Fitting a nanobody to a PqqD family protein

The site on this bacterial PqqD family protein poses a mixed chemical problem. Its helices present a nonpolar patch bordered by acidic and amide side chains, and a neighbouring strand offers backbone groups for hydrogen bonding. A binder has to cover the greasy surface without stranding the polar groups around it.

The target sequence is: MVEATDPEKVQLCSRLRHRTVGDEGVLVHLQNGRVLVVNEVANYCVQALDRQPMTVAELADLVAREFAVEAAQARVDVTAFLEQMRAEQAIESVADANDVRS

The starting nanobody is: QVQLVESVGGLVQPGDSLRLSCAASGPWAFINAMAWFRQVPGKEREFVSHIDRFGDTEYADSVEGRFTISRDSAKRTVYLQMNTLAPEDTAAYYCAATLFEVEDPEDPEEYSSWGQGTLVTVSS

All structures and outcomes here are computed, and none is confirmed by experiment. Numbering runs sequentially along each chain and follows no antibody scheme. Each candidate is made from the best design so far, called the template, and is compared with it.

The first candidate changes Arg53 to Tyr in the binder's CDR2. The arginine forms a salt bridge with target Glu24 and rests against Asn39. With this edit, the complex is predicted to be about as stable as before, so the template stands. The tyrosine lies against target Asn39 and Glu40 and hydrogen bonds to the latter. The backbones of binder Phe30 and Ile31 also gain bonds to target Asn39, and binder Phe54 meets target Glu24. These gains plausibly offset the lost salt bridge.

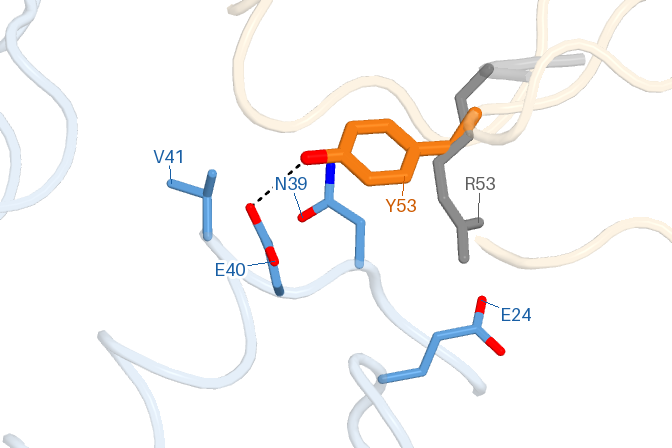
Arg53 to Tyr, with the old side chain gray, the new one orange, and target Glu24, Asn39, Glu40 and Val41 blue. The close-ups each come from a single predicted structure, whose polar contacts are dashed; the text follows the consensus of the predictions, so the two can differ.

The next candidate changes Phe30 to Met in CDR1. The ring sits in a pocket formed by target Val41, Ala42, Cys45, Asp77, Val78 and Phe81. Judged against the template, the edit confers diminished predicted binding and is dropped. Methionine keeps only Val41, Ala42 and Phe81, although binder Arg53 gains a salt bridge with target Glu40. A slender, flexible chain probably fills the pocket less completely than the ring.

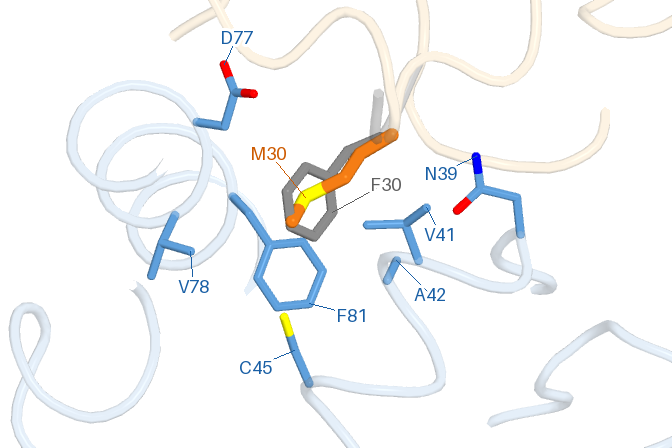
Phe30 to Met, among target Val41, Ala42, Cys45, Asp77, Val78 and Phe81.

One position along, Ile31 to Val shortens a binder side chain that only grazes target Asn39. Relative to the template, this weakens the modelled association, and isoleucine stays. Valine grazes Asn39 in the same way, so the contacts do not explain the loss.

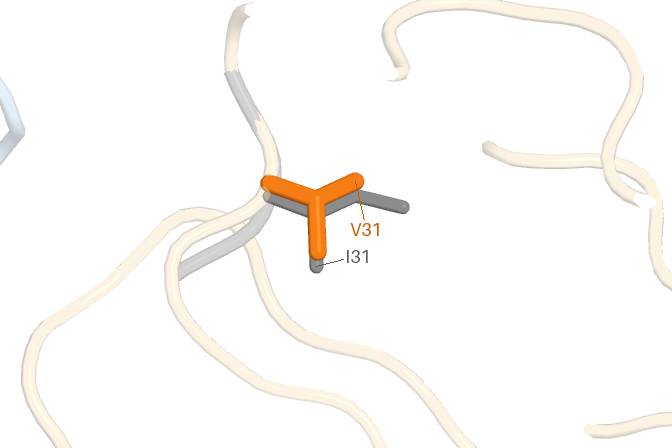
Ile31 to Val, with no target residue near enough to draw.

Phe30 to Trp puts a larger ring at the binder position that reaches between target Val41 and Phe81. Assuming the binder acquires this edit, the complex is expected to be far less stable, so phenylalanine remains. No reliable docking arrangement emerges. The indole may be too bulky for the pocket, though there are no trustworthy contacts to check this against.

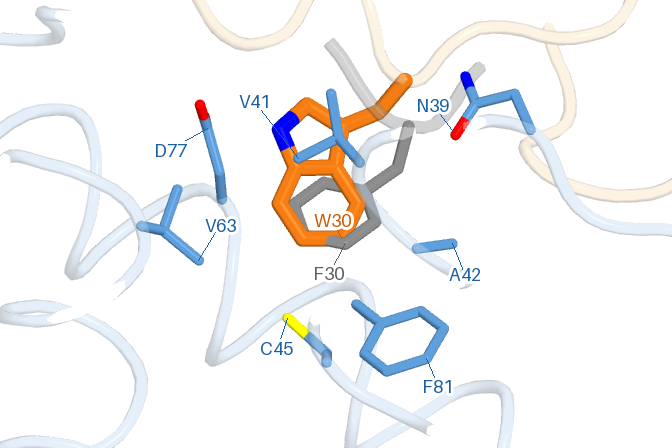
Phe30 to Trp, with target Val41, Ala42, Cys45, Val63, Asp77 and Phe81.

Another candidate pairs Phe30 to Ser, in the same pocket, with Phe100 to Leu in CDR3, where the ring lies against target Leu36, Val38, Gln84 and Glu88. Against the template, the pair confers greatly diminished predicted binding and is discarded. The binder cannot be placed with confidence. Both edits remove aromatic surface, a likely cost, but their shares cannot be separated.

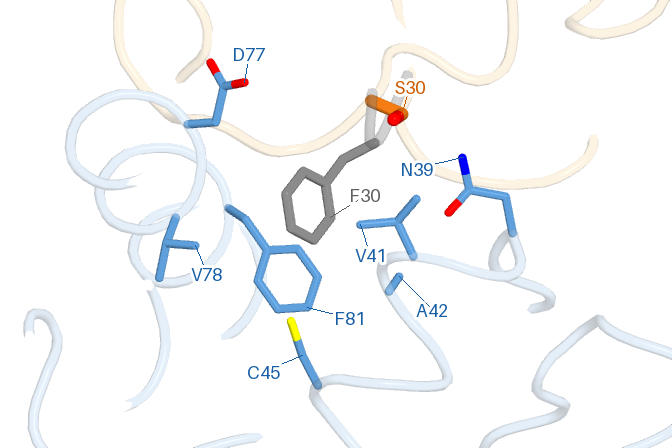
Phe30 to Ser, laid onto the earlier design's pose, with target Val41, Ala42, Cys45 and Phe81.

Ala29 to Leu enlarges a CDR1 residue that touches target Val41 and bonds through its backbone to Asn39. The edit strengthens the predicted association, and this candidate becomes the template. Leucine keeps those contacts, reaches target Val69 and Asp77, and adds a hydrogen bond from its backbone to Asp77. The longer side chain seems to cover nonpolar surface beyond alanine's reach, and may settle the loop in doing so.

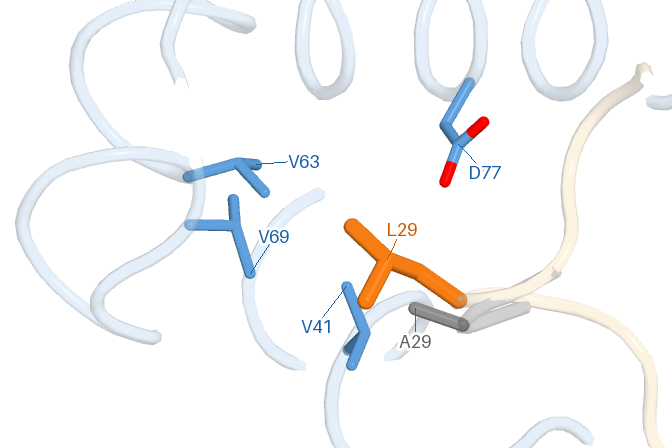
Ala29 to Leu, with target Val41, Val63, Val69 and Asp77.

Leu29 to Gly and Phe30 to Trp come together next. The binder's leucine covers target Val41, Val69 and Asp77, while its phenylalanine occupies the pocket. With both edits, the complex is predicted to be far less stable, and neither is kept. Its geometry is uncertain. Tryptophan already fares badly alone, so any further cost of glycine, which removes a side chain and frees the backbone, is unknown.

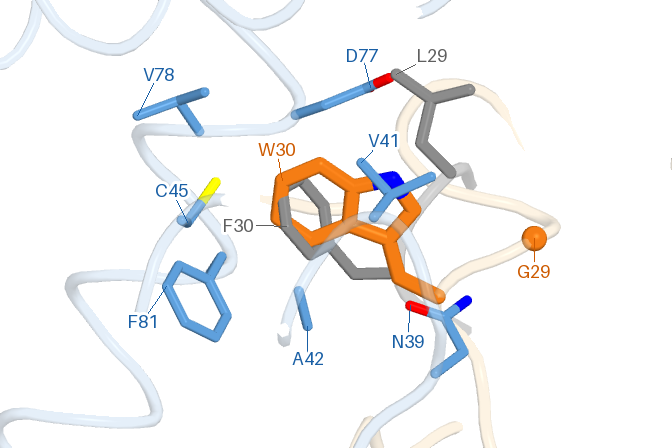
Leu29 to Gly and Phe30 to Trp, with target Asn39, Val41, Cys45, Asp77 and Phe81.

In CDR2, Phe54 to Leu replaces a ring that just brushes target Glu24. Judged against the template, it confers essentially no change in predicted binding and is not adopted. Leucine finds no lasting partner, while the backbone of binder Trp28 gains a hydrogen bond to target Asp77. The phenyl ring apparently contributes little here.

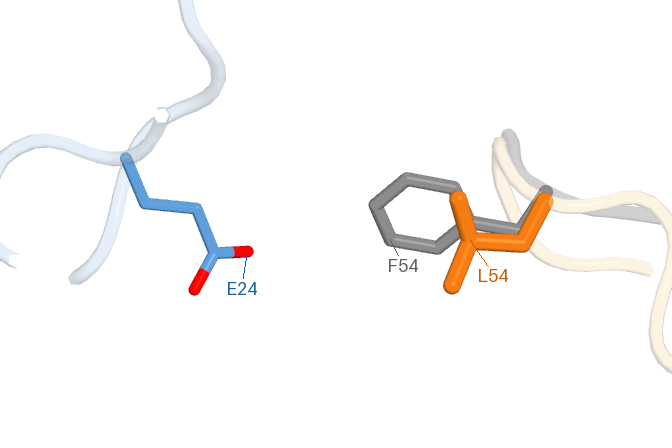
Phe54 to Leu, with target Glu24.

Arg53 to Ile puts a branched hydrocarbon in place of the binder's charged contact with target Glu24 and its packing against Asn39. This greatly weakens the modelled association, so arginine stays. Isoleucine touches target Glu24 and Val37, and the backbone of binder Gln1 loses a hydrogen bond to target Glu83. Tyrosine also gives up the salt bridge, but it supplies a hydrogen bond in exchange. The likely trouble is covering a carboxylate while offering this acidic area no polar partner.

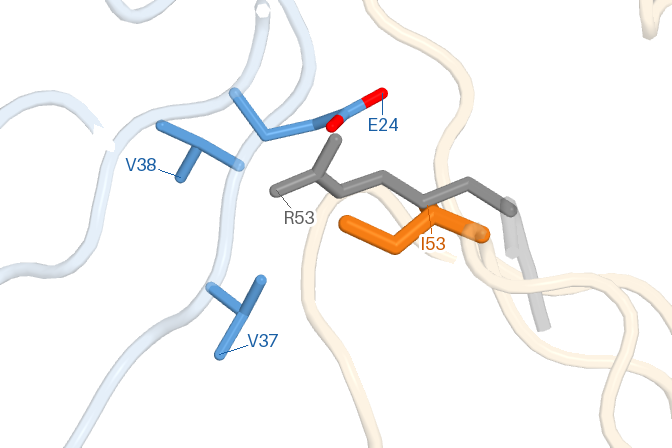
Arg53 to Ile, with the old binder laid onto the new pose, beside target Glu24, Val37 and Val38.

The following candidate combines Phe30 to Leu in the pocket with Leu99 to Asn in CDR3, where leucine leans on target Phe81 and Gln84. Given these edits, the complex is expected to be much less stable, and the template is unchanged. The prediction settles on no dependable placement. Both edits reduce the nonpolar surface available to target Phe81, which may matter, but neither can be blamed individually.

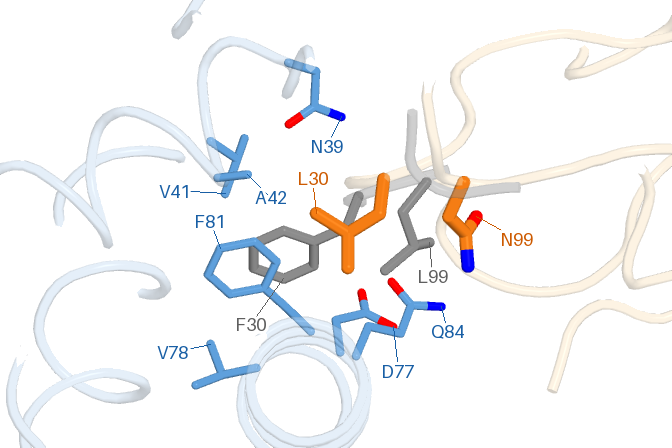
Phe30 to Leu and Leu99 to Asn, with target Val41, Ala42, Val78, Phe81 and Gln84.

Phe30 to Ile exchanges the binder ring that reaches target Cys45 and Val78 for a chain branched close to the backbone. Against the template, it confers sharply diminished predicted binding and is set aside. The binder docks differently, with Ile30 against target Val37, Val38 and Asn39 and paired backbone to backbone with Val37. Being hydrophobic is apparently not enough to hold the pocket without the matching shape.

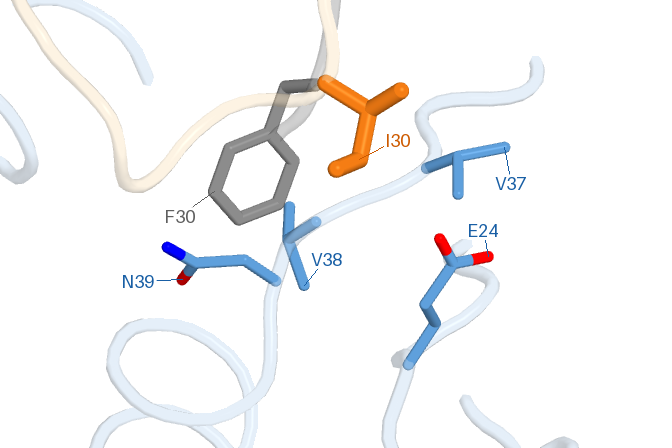
Phe30 to Ile, with the old binder laid onto the new pose, beside target Glu24, Val37, Val38 and Asn39.

Ile31 to Tyr brings a phenol to the CDR1 position that scarcely meets target Asn39. Relative to the template, it strengthens the computed association and is carried forward with Leu29. Tyrosine also scarcely meets Asn39. Elsewhere, binder Gln3 gains a hydrogen bond to target Gln84, while binder Gln1 loses its bond to target Glu83. The local contacts leave the gain unexplained. Since the smaller valine does worse, bulk here may help support the loop.

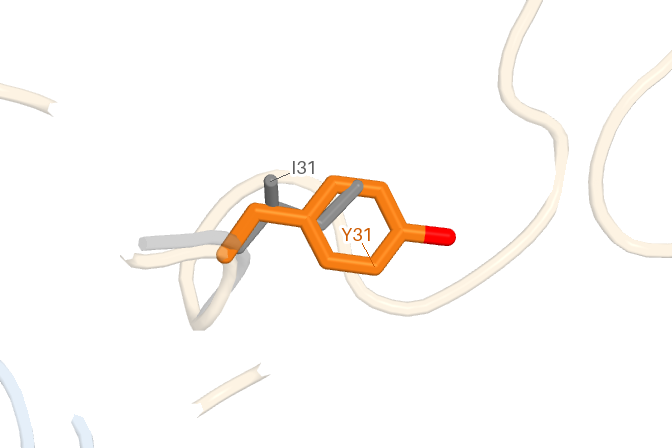
Ile31 to Tyr, with no target residue close enough to show.

Asn32 to Ile replaces a CDR1 amide that hydrogen bonds to the backbone of target Val37. If the binder takes this edit, the complex is predicted to be far less stable, so asparagine is retained. Isoleucine makes no persistent contact. Binder Gln3 also lets go of target Gln84, and binder Arg53 loses a salt bridge with target Asp23 and its contact with Asn39. The amide probably pins the loop to the target's strand, as a hydrocarbon side chain cannot.

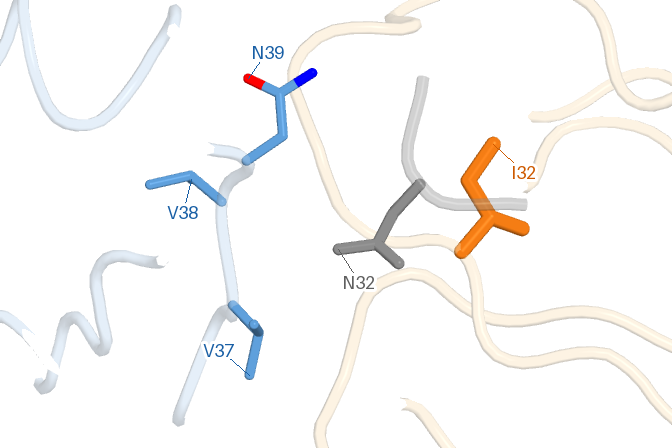
Asn32 to Ile, with target Val37, Val38 and Asn39.

In CDR3, Leu99 to Phe enlarges the side chain lying on target Phe81 and Gln84. Judged against the template, it confers much poorer predicted binding and is dropped. The ring has the same partners, and binder Phe100 gains contact with target Gln84, but the links from binder Gln3 to target Gln84 and from binder Arg53 to target Asp23 disappear. The extra bulk may shift the binder enough to break polar contacts elsewhere.

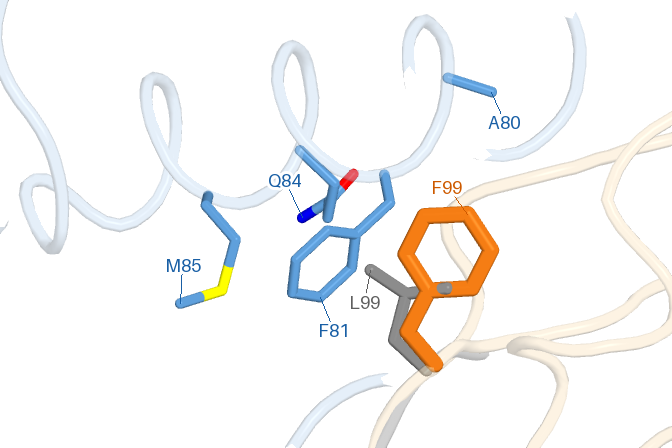
Leu99 to Phe, with target Ala80, Phe81, Gln84 and Met85.

A further candidate joins Arg53 to Tyr with Phe54 to Tyr in CDR2. In this template the arginine forms salt bridges with target Asp23 and Glu24 and touches Asn39, while the phenylalanine skims Glu24. Together the edits strengthen the predicted association, and both enter the template. Tyr53 lies along target Asn39, Glu40 and Val41 and hydrogen bonds to Glu40. Tyr54 rests on target Glu24 and bonds to the backbone of Glu40. Target Asn39 also gains a bond to the backbone of binder Tyr31 and contact with binder Asn32. The new hydroxyls plausibly build a shared polar network. Tyr53 alone is neutral on an earlier template and Tyr54 is untested alone, so the credit belongs to the pair.

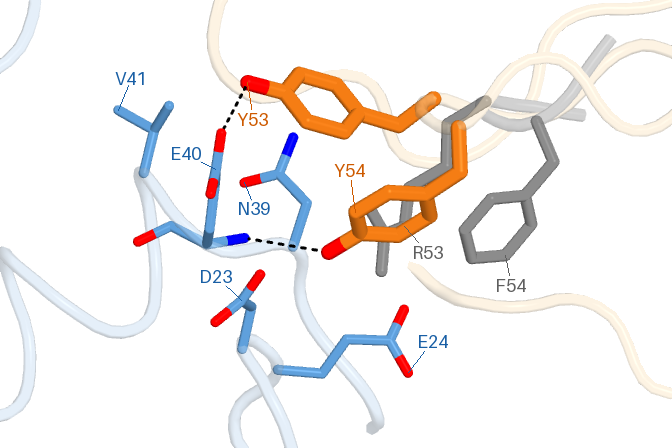
Arg53 to Tyr and Phe54 to Tyr, with target Asp23, Glu24, Asn39, Glu40 and Val41.

Pro27 to Phe alters a CDR1 residue nestled against target Asp77, Ala80 and Phe81. With this edit, the complex is expected to be less stable, and proline stays. Phenylalanine touches target Ala80 and Gln84 instead. Binder Asn32 loses contact with target Asn39, and binder Tyr54 loses its bond to the backbone of target Glu40. Proline's compact, rigid ring probably seats the loop more closely on the helix.

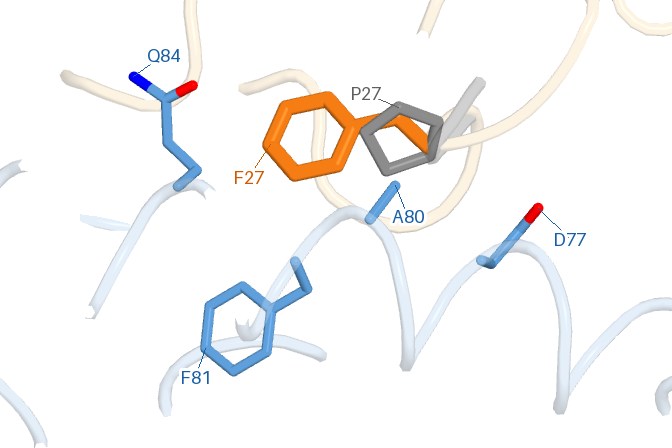
Pro27 to Phe, with target Asp77, Ala80, Phe81 and Gln84.

The best design overall carries Ala29 to Leu, Ile31 to Tyr, Arg53 to Tyr and Phe54 to Tyr. It is predicted to bind far better than the starting nanobody, and its interface is modelled with confidence.

Its sequence is: QVQLVESVGGLVQPGDSLRLSCAASGPWLFYNAMAWFRQVPGKEREFVSHIDYYGDTEYADSVEGRFTISRDSAKRTVYLQMNTLAPEDTAAYYCAATLFEVEDPEDPEEYSSWGQGTLVTVSS

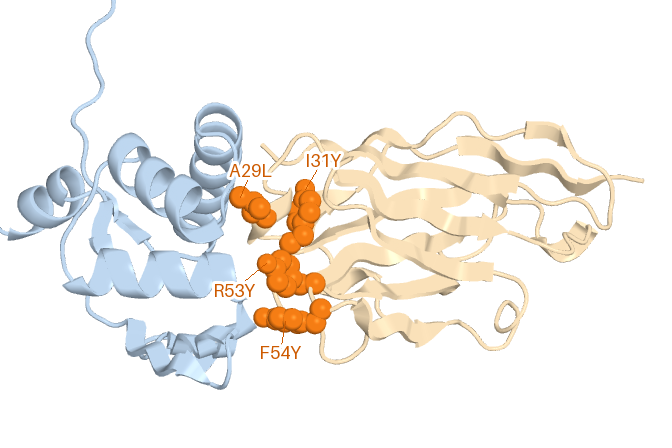
The whole final complex, with the target pale blue, the binder pale orange, and the side chains that differ from the start as orange spheres.

For this target, the predictions favor a closely fitted nonpolar centre built on the binder's CDR1. Phe30 fills the pocket between the helices, Leu29 extends the cover to target Val69, and compact Pro27 sits against the helix. In CDR3, leucine is preferred to phenylalanine at position 99. Binder Phe100 covers target Leu36, Val38, Met85 and Glu88, though its contribution is never isolated.

Around that centre, the predictions favor hydrogen bonding side chains: the binder's Asn32 amide for the backbone of target Val37, and paired tyrosines at 53 and 54 for the area around target Glu24 and Glu40. Tyrosine is also favored at 31, for unclear reasons. The salt bridge from binder Arg76 to target Asp77 and the backbone pairing of binder Glu101 with target Val37 persist but are untested. The edits to avoid, by these predictions, are larger, slimmer or branched replacements for Phe30, a bulky ring at 27 or 99, and a purely hydrocarbon side chain at 32 or 53.